The target is a bacterial peptidyl-prolyl cis-trans isomerase.

Target sequence: MPAITTDSGLKYEDLTEGAGDEATKGANVVVHYTGWLTDGQKFDSSKDRNEPFSFPLGAGHVIRGWDEGVQGMKVGGVRKLTIPPELGYGVRGAGGVIPPNATLVFEVELLGI

Starting antibody Fv, numbered sequentially along each chain: VH: QVQLVQSGAEVKKPGSSVKVSCKASGGSLRRYYISWVRQAPGQGLEWMGWIIPVLGKTNYAQKFQGRVIITADESSNTAYMELNSLKSEDTAVYYCAKMPKIIFPGKPALWKPEEVIWGQGTMVTVSS VL: DIVLTQTPLSLPVSLGDQASISCRSSQSLLDDYGYADLHWYLQKPGQSPKLLIYKASNRFSGVPDRFSGSGSGTDFTLKISRVEAEDLGVYFCSQNDYAFVQTFGAGTKLELK

All structures and binding outcomes described here come from a prediction model, and none has been measured.

The first candidate carries heavy P105W, and its predicted affinity falls sharply. In the starting design, this CDR-H3 proline nestles against the target's Tyr33, Phe53 and Trp66, while its backbone hydrogen bonds to the backbone of target Ile63. With tryptophan, the model cannot place the antibody reliably, so there are no new contacts to interpret. A plausible reading is that this aromatic pocket suits a compact ring and has no room for an indole.

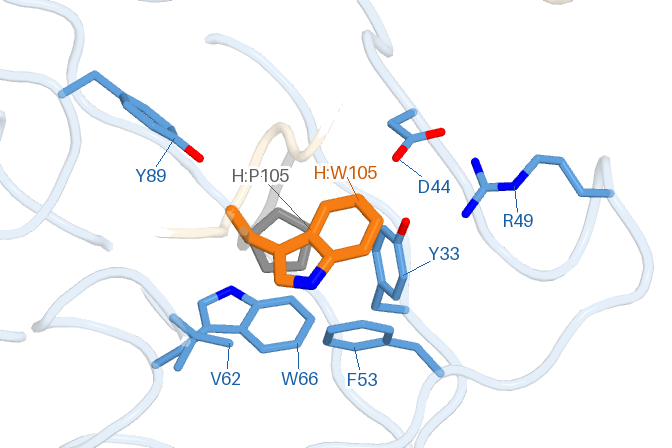
Heavy P105W near target Tyr33, Phe53 and Trp66, with the old side chain in gray, the new one in orange and target residues in blue. Each close-up shows one of several predicted models, with close polar atoms joined by dashes; the text follows the consensus of the predictions, so the two can differ.

Pairing heavy W50N with heavy P105Y is also predicted to weaken binding greatly. Heavy Trp50, in CDR-H2, normally lies against target Gly96, and asparagine offers much less surface. Again, no trustworthy binding pose emerges. Either mutation could be responsible, though a second large aromatic at heavy 105 fits the idea of a crowded pocket. The starting design remains the current lead.

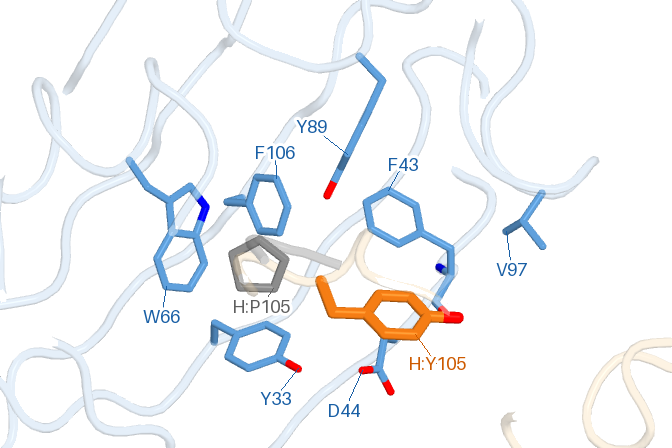
Heavy P105Y with target Tyr33, Phe43, Trp66, Tyr89 and Phe106.

Heavy R30S with heavy L110Y leaves predicted affinity about the same. Heavy Arg30, in CDR-H1, only grazes target Asp48, so little goes missing when serine loses touch with it. In CDR-H3, Tyr110 leans on target Phe53 where leucine leaned on target His61, and the backbone hydrogen bond from heavy Phe104 to target Tyr89 disappears. The trade brings no net benefit, and neither mutation is kept.

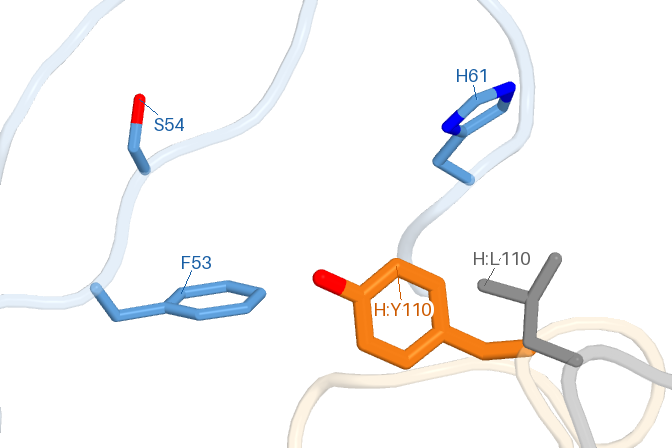
Heavy L110Y beside target Phe53, Ser54 and His61.

Next comes heavy G106R on its own, and predicted affinity rises. Both glycine and arginine hydrogen bond to target Tyr89 through their backbone, and the new side chain finds no steady partner, so the contacts do not explain the gain. One possibility is that replacing a flexible glycine helps CDR-H3 hold its bound shape. This candidate becomes the current lead.

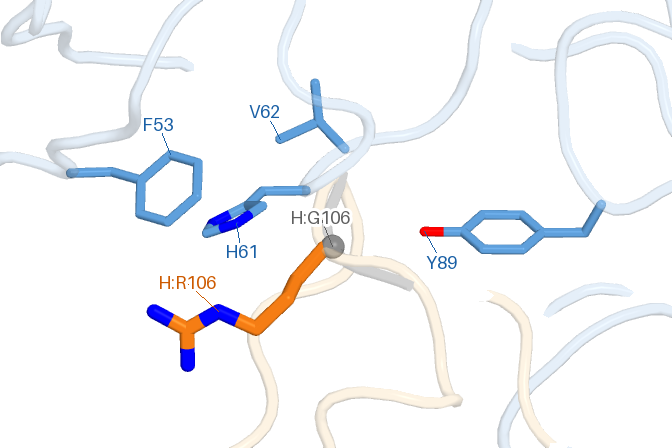
Heavy G106R with target Phe53, His61, Val62 and Tyr89.

A candidate combining heavy F104L and light Y98Q underperforms the current lead in silico. Heavy Phe104 sits among the target's Phe43, Asp44, Ala94, Gly95, Val97 and Ile98. The smaller leucine no longer reaches Ala94 or Gly95 and drops the backbone hydrogen bond to target Tyr89. In CDR-L3, Gln98 keeps a backbone bond to target Gly95 but gives up the tyrosine's packing and hydrogen bond with target Arg92. A new salt bridge from light Asp32 to that arginine apparently cannot make up for these losses.

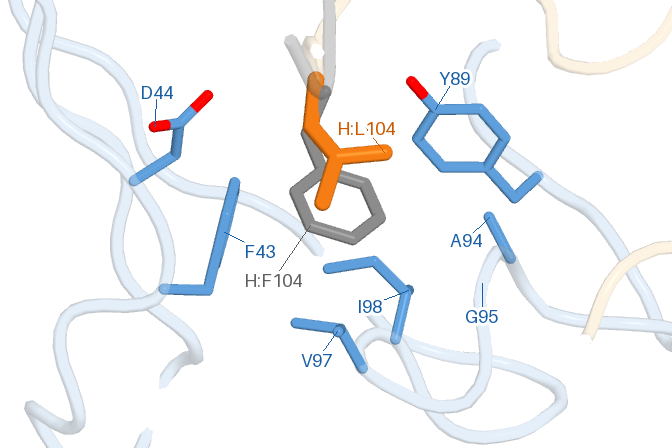
Heavy F104L among target Phe43, Asp44, Tyr89, Ala94, Gly95, Val97 and Ile98.

When heavy F104L is paired with heavy R31L instead, predicted affinity holds steady. Leu104 again misses target Ala94 and Gly95, but this time retains the bond to target Tyr89. Heavy Leu31 loses the arginine's contact with target Asp48 while staying against target Arg49, now without a competing positive charge. Heavy Arg30 takes over the hydrogen bond to the Asp48 backbone. Leucine at heavy 104 may therefore be tolerable, or its cost may be offset by the other mutation. The current lead stays.

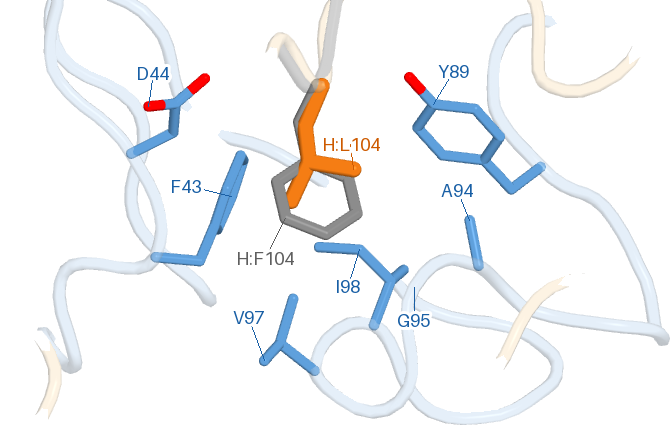
Heavy F104L in the site formed by target Phe43, Asp44, Tyr89, Val97 and Ile98.

Heavy R106L and heavy L110F together make no real difference to predicted affinity. Leu106 preserves the backbone bond to target Tyr89 and adds contact with target Phe53 and His61, while heavy Phe110 rests on His61 as leucine did. The extra hydrophobic contact earns nothing overall, so Arg106 and Leu110 stay. The result does suggest that the earlier gain at heavy 106 did not depend on a positive charge.

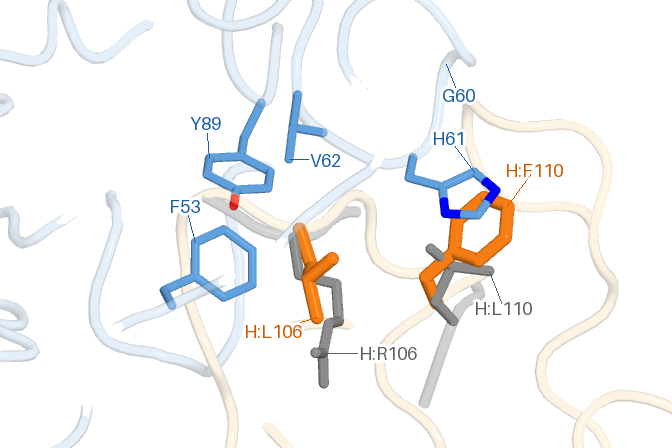
Heavy R106L and L110F with target Phe53, Gly60, His61, Val62 and Tyr89.

With heavy L55K and heavy I103F, predicted affinity is again level with the current lead. In CDR-H2, Lys55 exchanges leucine's contact with target Val97 for a hydrogen bond to the backbone of target Phe43. Heavy Phe103 still touches target Phe53, as isoleucine did, and also reaches target Arg49. Both sites seem able to accept different chemistry, but the pair is not carried forward.

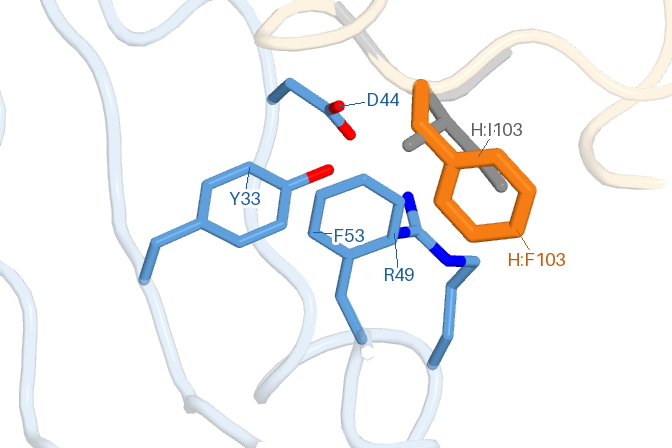
Heavy I103F near target Tyr33, Asp44, Arg49 and Phe53.

The combination of heavy Y33L and light Y98M underperforms by a wide margin in silico. Heavy Tyr33, in CDR-H1, lies against target Gly95 and hydrogen bonds to its backbone. Leucine has no hydroxyl and makes no lasting contact. Light Met98 still touches target Arg92 and keeps the backbone bond to Gly95, but cannot reproduce the tyrosine's hydrogen bond to the arginine. Both mutations strip polar contacts from the same target loop, which probably explains the drop, though their shares cannot be separated.

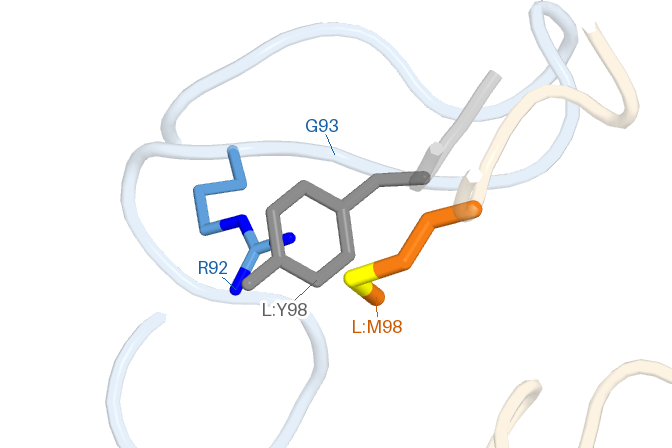
Light Y98M beside target Arg92 and Gly93.

Heavy F104I, made alone, is predicted to weaken binding. Isoleucine keeps the backbone hydrogen bonds to target Asp44 and Tyr89, touches the Tyr89 residue more closely, and still meets target Phe43, Val97 and Ile98. Like leucine, however, it falls short of target Ala94 and Gly95. Being hydrophobic is apparently not enough here: a flat phenyl ring seems to fill the site better than this branched side chain. Phe104 stays.

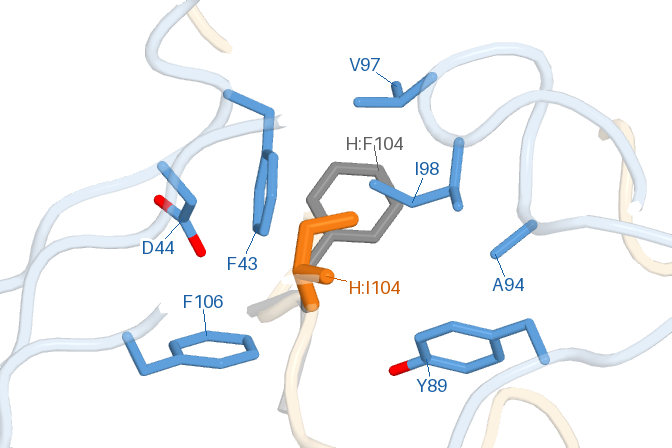
Heavy F104I surrounded by target Phe43, Asp44, Tyr89, Ala94, Val97, Ile98 and Phe106.

For heavy R31F with light F100G, predicted affinity is higher. Heavy Phe31 gives up the hydrogen bond to target Asp48 but lies against both Asp48 and Arg49, putting an aromatic face where a positive charge had been next to another. In CDR-L3, Gly100 only brushes target Gly95 and Gly96, whereas phenylalanine pressed on Gly95. Elsewhere, light Leu30 gains a backbone hydrogen bond to target Arg92, heavy Leu55 meets target Phe43, and heavy Lys101 meets Arg49.

Charge relief alone is an incomplete explanation, since the candidate with heavy Leu31 showed no gain. The ring may help, or removing bulk from the light chain may let the interface settle. Both mutations enter the current lead.

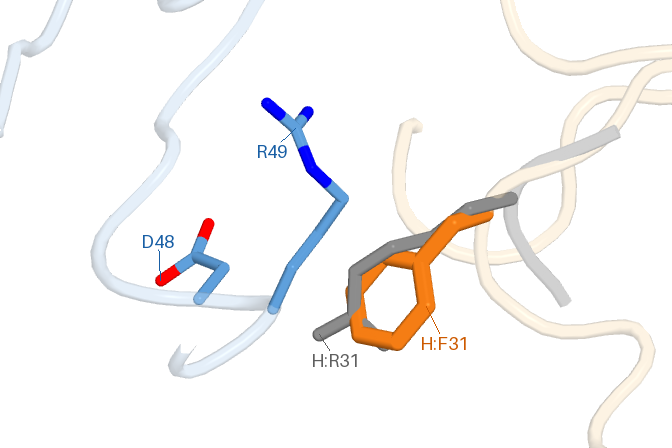
Heavy R31F alongside target Asp48 and Arg49.

Adding heavy I102P and light Y98H is predicted to strengthen binding. Heavy 102 makes only glancing contact with target Asp44 either way, so any benefit from proline may come from stiffening CDR-H3. Light His98 stays against target Arg92 and extends to Gly93, keeping the backbone bond to target Gly96 while losing the one to Gly95.

The surrounding contacts shift too. Heavy Lys101 leaves the target's Glu51 and Arg49 to form a salt bridge with Asp44, heavy Val54 reaches target Asp48, and heavy Trp111 settles against target Tyr89. Heavy Pro105 loses touch with target Phe53. Neither mutation can be credited alone, and the pair becomes part of the current lead.

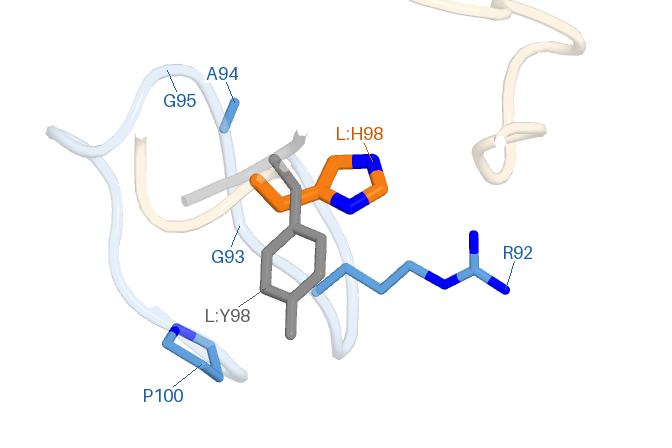
Light Y98H with target Arg92, Gly93, Ala94, Gly95 and Pro100.

Heavy Y33R with heavy L55V gives a lower predicted affinity. Heavy Arg33 hardly reaches target Gly95 and loses the tyrosine's hydrogen bond to its backbone, while Val55 maintains leucine's contact with target Phe43. Heavy Lys101 swings from target Asp44 back to Glu51, and the recent contacts of heavy Val54 and Trp111 vanish. Both candidates that replace heavy Tyr33 lose ground, which points to its hydrogen bond, although each carries a second mutation.

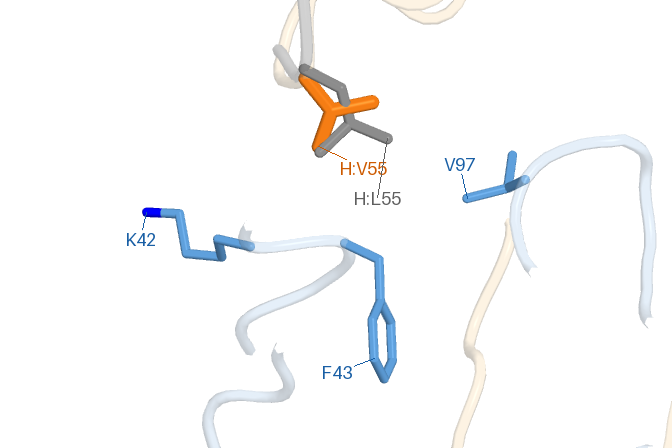
Heavy L55V near target Lys42, Phe43 and Val97.

Predicted affinity falls with heavy F104Y and heavy P105Q. Tyr104 retains its backbone bonds and most of phenylalanine's neighbors, but no longer sits snugly against target Asp44. Gln105 fits among the target's Tyr33, Phe53, Trp66 and Phe106, and even hydrogen bonds to that tyrosine. Meanwhile, heavy Lys101 loses its salt bridge, and heavy Ile103 and Pro108 lose target Phe53 and Tyr89, respectively. Burying polar groups in a greasy pocket, or giving up proline's rigidity, may cost more than the new bond returns.

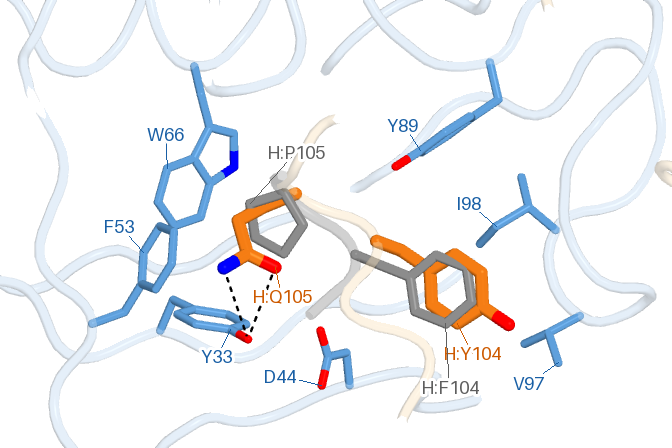
Heavy F104Y and P105Q with target Tyr33, Asp44, Phe53, Trp66 and Tyr89.

Heavy K101P together with light H98G underperforms the current lead in silico. Lys101 sits close to the like-charged target Arg49, but it also supplies the salt bridge to Asp44, and proline makes no stable contact in its place. Light Gly98 bonds to the backbone of target Gly95 and Gly96 yet has no side chain to cover Arg92 and Gly93. Heavy Trp111 also leaves target Tyr89. The backbone bonds appear unable to replace the lost side-chain contacts.

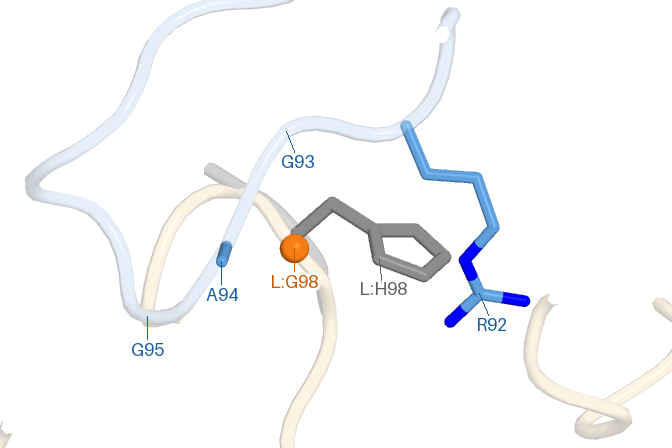
Light H98G beside target Arg92, Gly93, Ala94 and Gly95.

The pairing of heavy L55A and light D31P is predicted to weaken binding. Ala55 is too short to reach target Phe43, and its neighbor heavy Val54 parts from target Asp48. In CDR-L1, Asp31 only skims target Arg92, but with proline there, the adjacent light Leu30 loses its backbone hydrogen bond to that arginine. Proline may reshape the loop, a reminder that a residue with little direct contact can still support those around it.

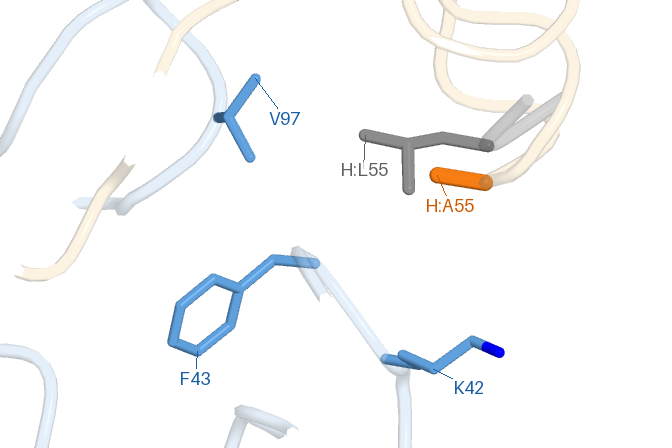
Heavy L55A with target Lys42, Phe43 and Val97.

Light Y33D with light H98Y leaves predicted affinity essentially unchanged. Light Asp33 loses the tyrosine's hydrogen bond to the backbone of target Gly88, and heavy Trp111 slips off target Tyr89. The restored light Tyr98 covers target Arg92 and Gly93 as histidine did, and adds hydrogen bonds to Arg92 and the Gly95 backbone. Gains and losses may cancel, and either ring seems workable at light 98. The current lead is retained.

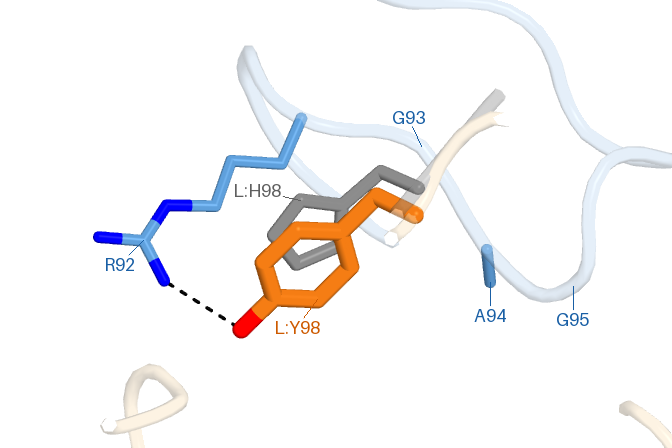
Light H98Y near target Arg92, Gly93, Ala94 and Gly95.

The best design overall carries heavy R31F, I102P and G106R with light Y98H and F100G. Its predicted affinity is far higher than that of the starting design, and its interface is modelled with confidence.

Final sequence: VH: QVQLVQSGAEVKKPGSSVKVSCKASGGSLRFYYISWVRQAPGQGLEWMGWIIPVLGKTNYAQKFQGRVIITADESSNTAYMELNSLKSEDTAVYYCAKMPKPIFPRKPALWKPEEVIWGQGTMVTVSS VL: DIVLTQTPLSLPVSLGDQASISCRSSQSLLDDYGYADLHWYLQKPGQSPKLLIYKASNRFSGVPDRFSGSGSGTDFTLKISRVEAEDLGVYFCSQNDHAGVQTFGAGTKLELK

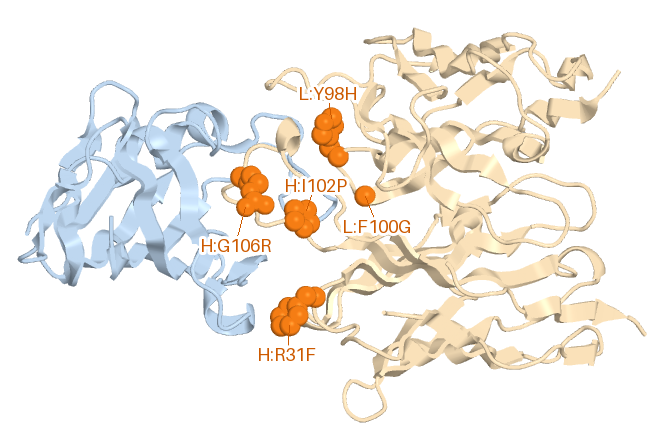
The final complex, with the target in pale blue, the binder in pale orange and side chains that differ from the start as orange spheres.

Above all, the predictions favor a CDR-H3 that fits the target's aromatic pocket closely. Phenylalanine at heavy 104 spans target Phe43, Tyr89, Val97 and Ile98, and a compact proline at heavy 105 meets target Tyr33, Trp66 and Phe106. Backbone hydrogen bonds to target Asp44, His61, Ile63 and Tyr89 secure the loop. Heavy 106 does better with arginine than glycine, and leucine appears acceptable.

Around the pocket, the target's loop from Arg92 to Gly96 favors a hydrogen-bonding tyrosine at heavy 33 and histidine or tyrosine at light 98. The best design also offers lysine at heavy 101 to target Asp44, phenylalanine at heavy 31 to target Arg49, and leucine at heavy 55 to target Phe43. Proline at heavy 102 and glycine at light 100 accompany gains despite minimal contact, though neither is tested alone.

The predictions argue most clearly against large aromatics at heavy 105 and isoleucine at heavy 104. Paired mutations also caution against adding polar groups at those positions, replacing heavy Tyr33 or Lys101, shortening heavy 55, removing the ring at light 98, or placing proline at light 31.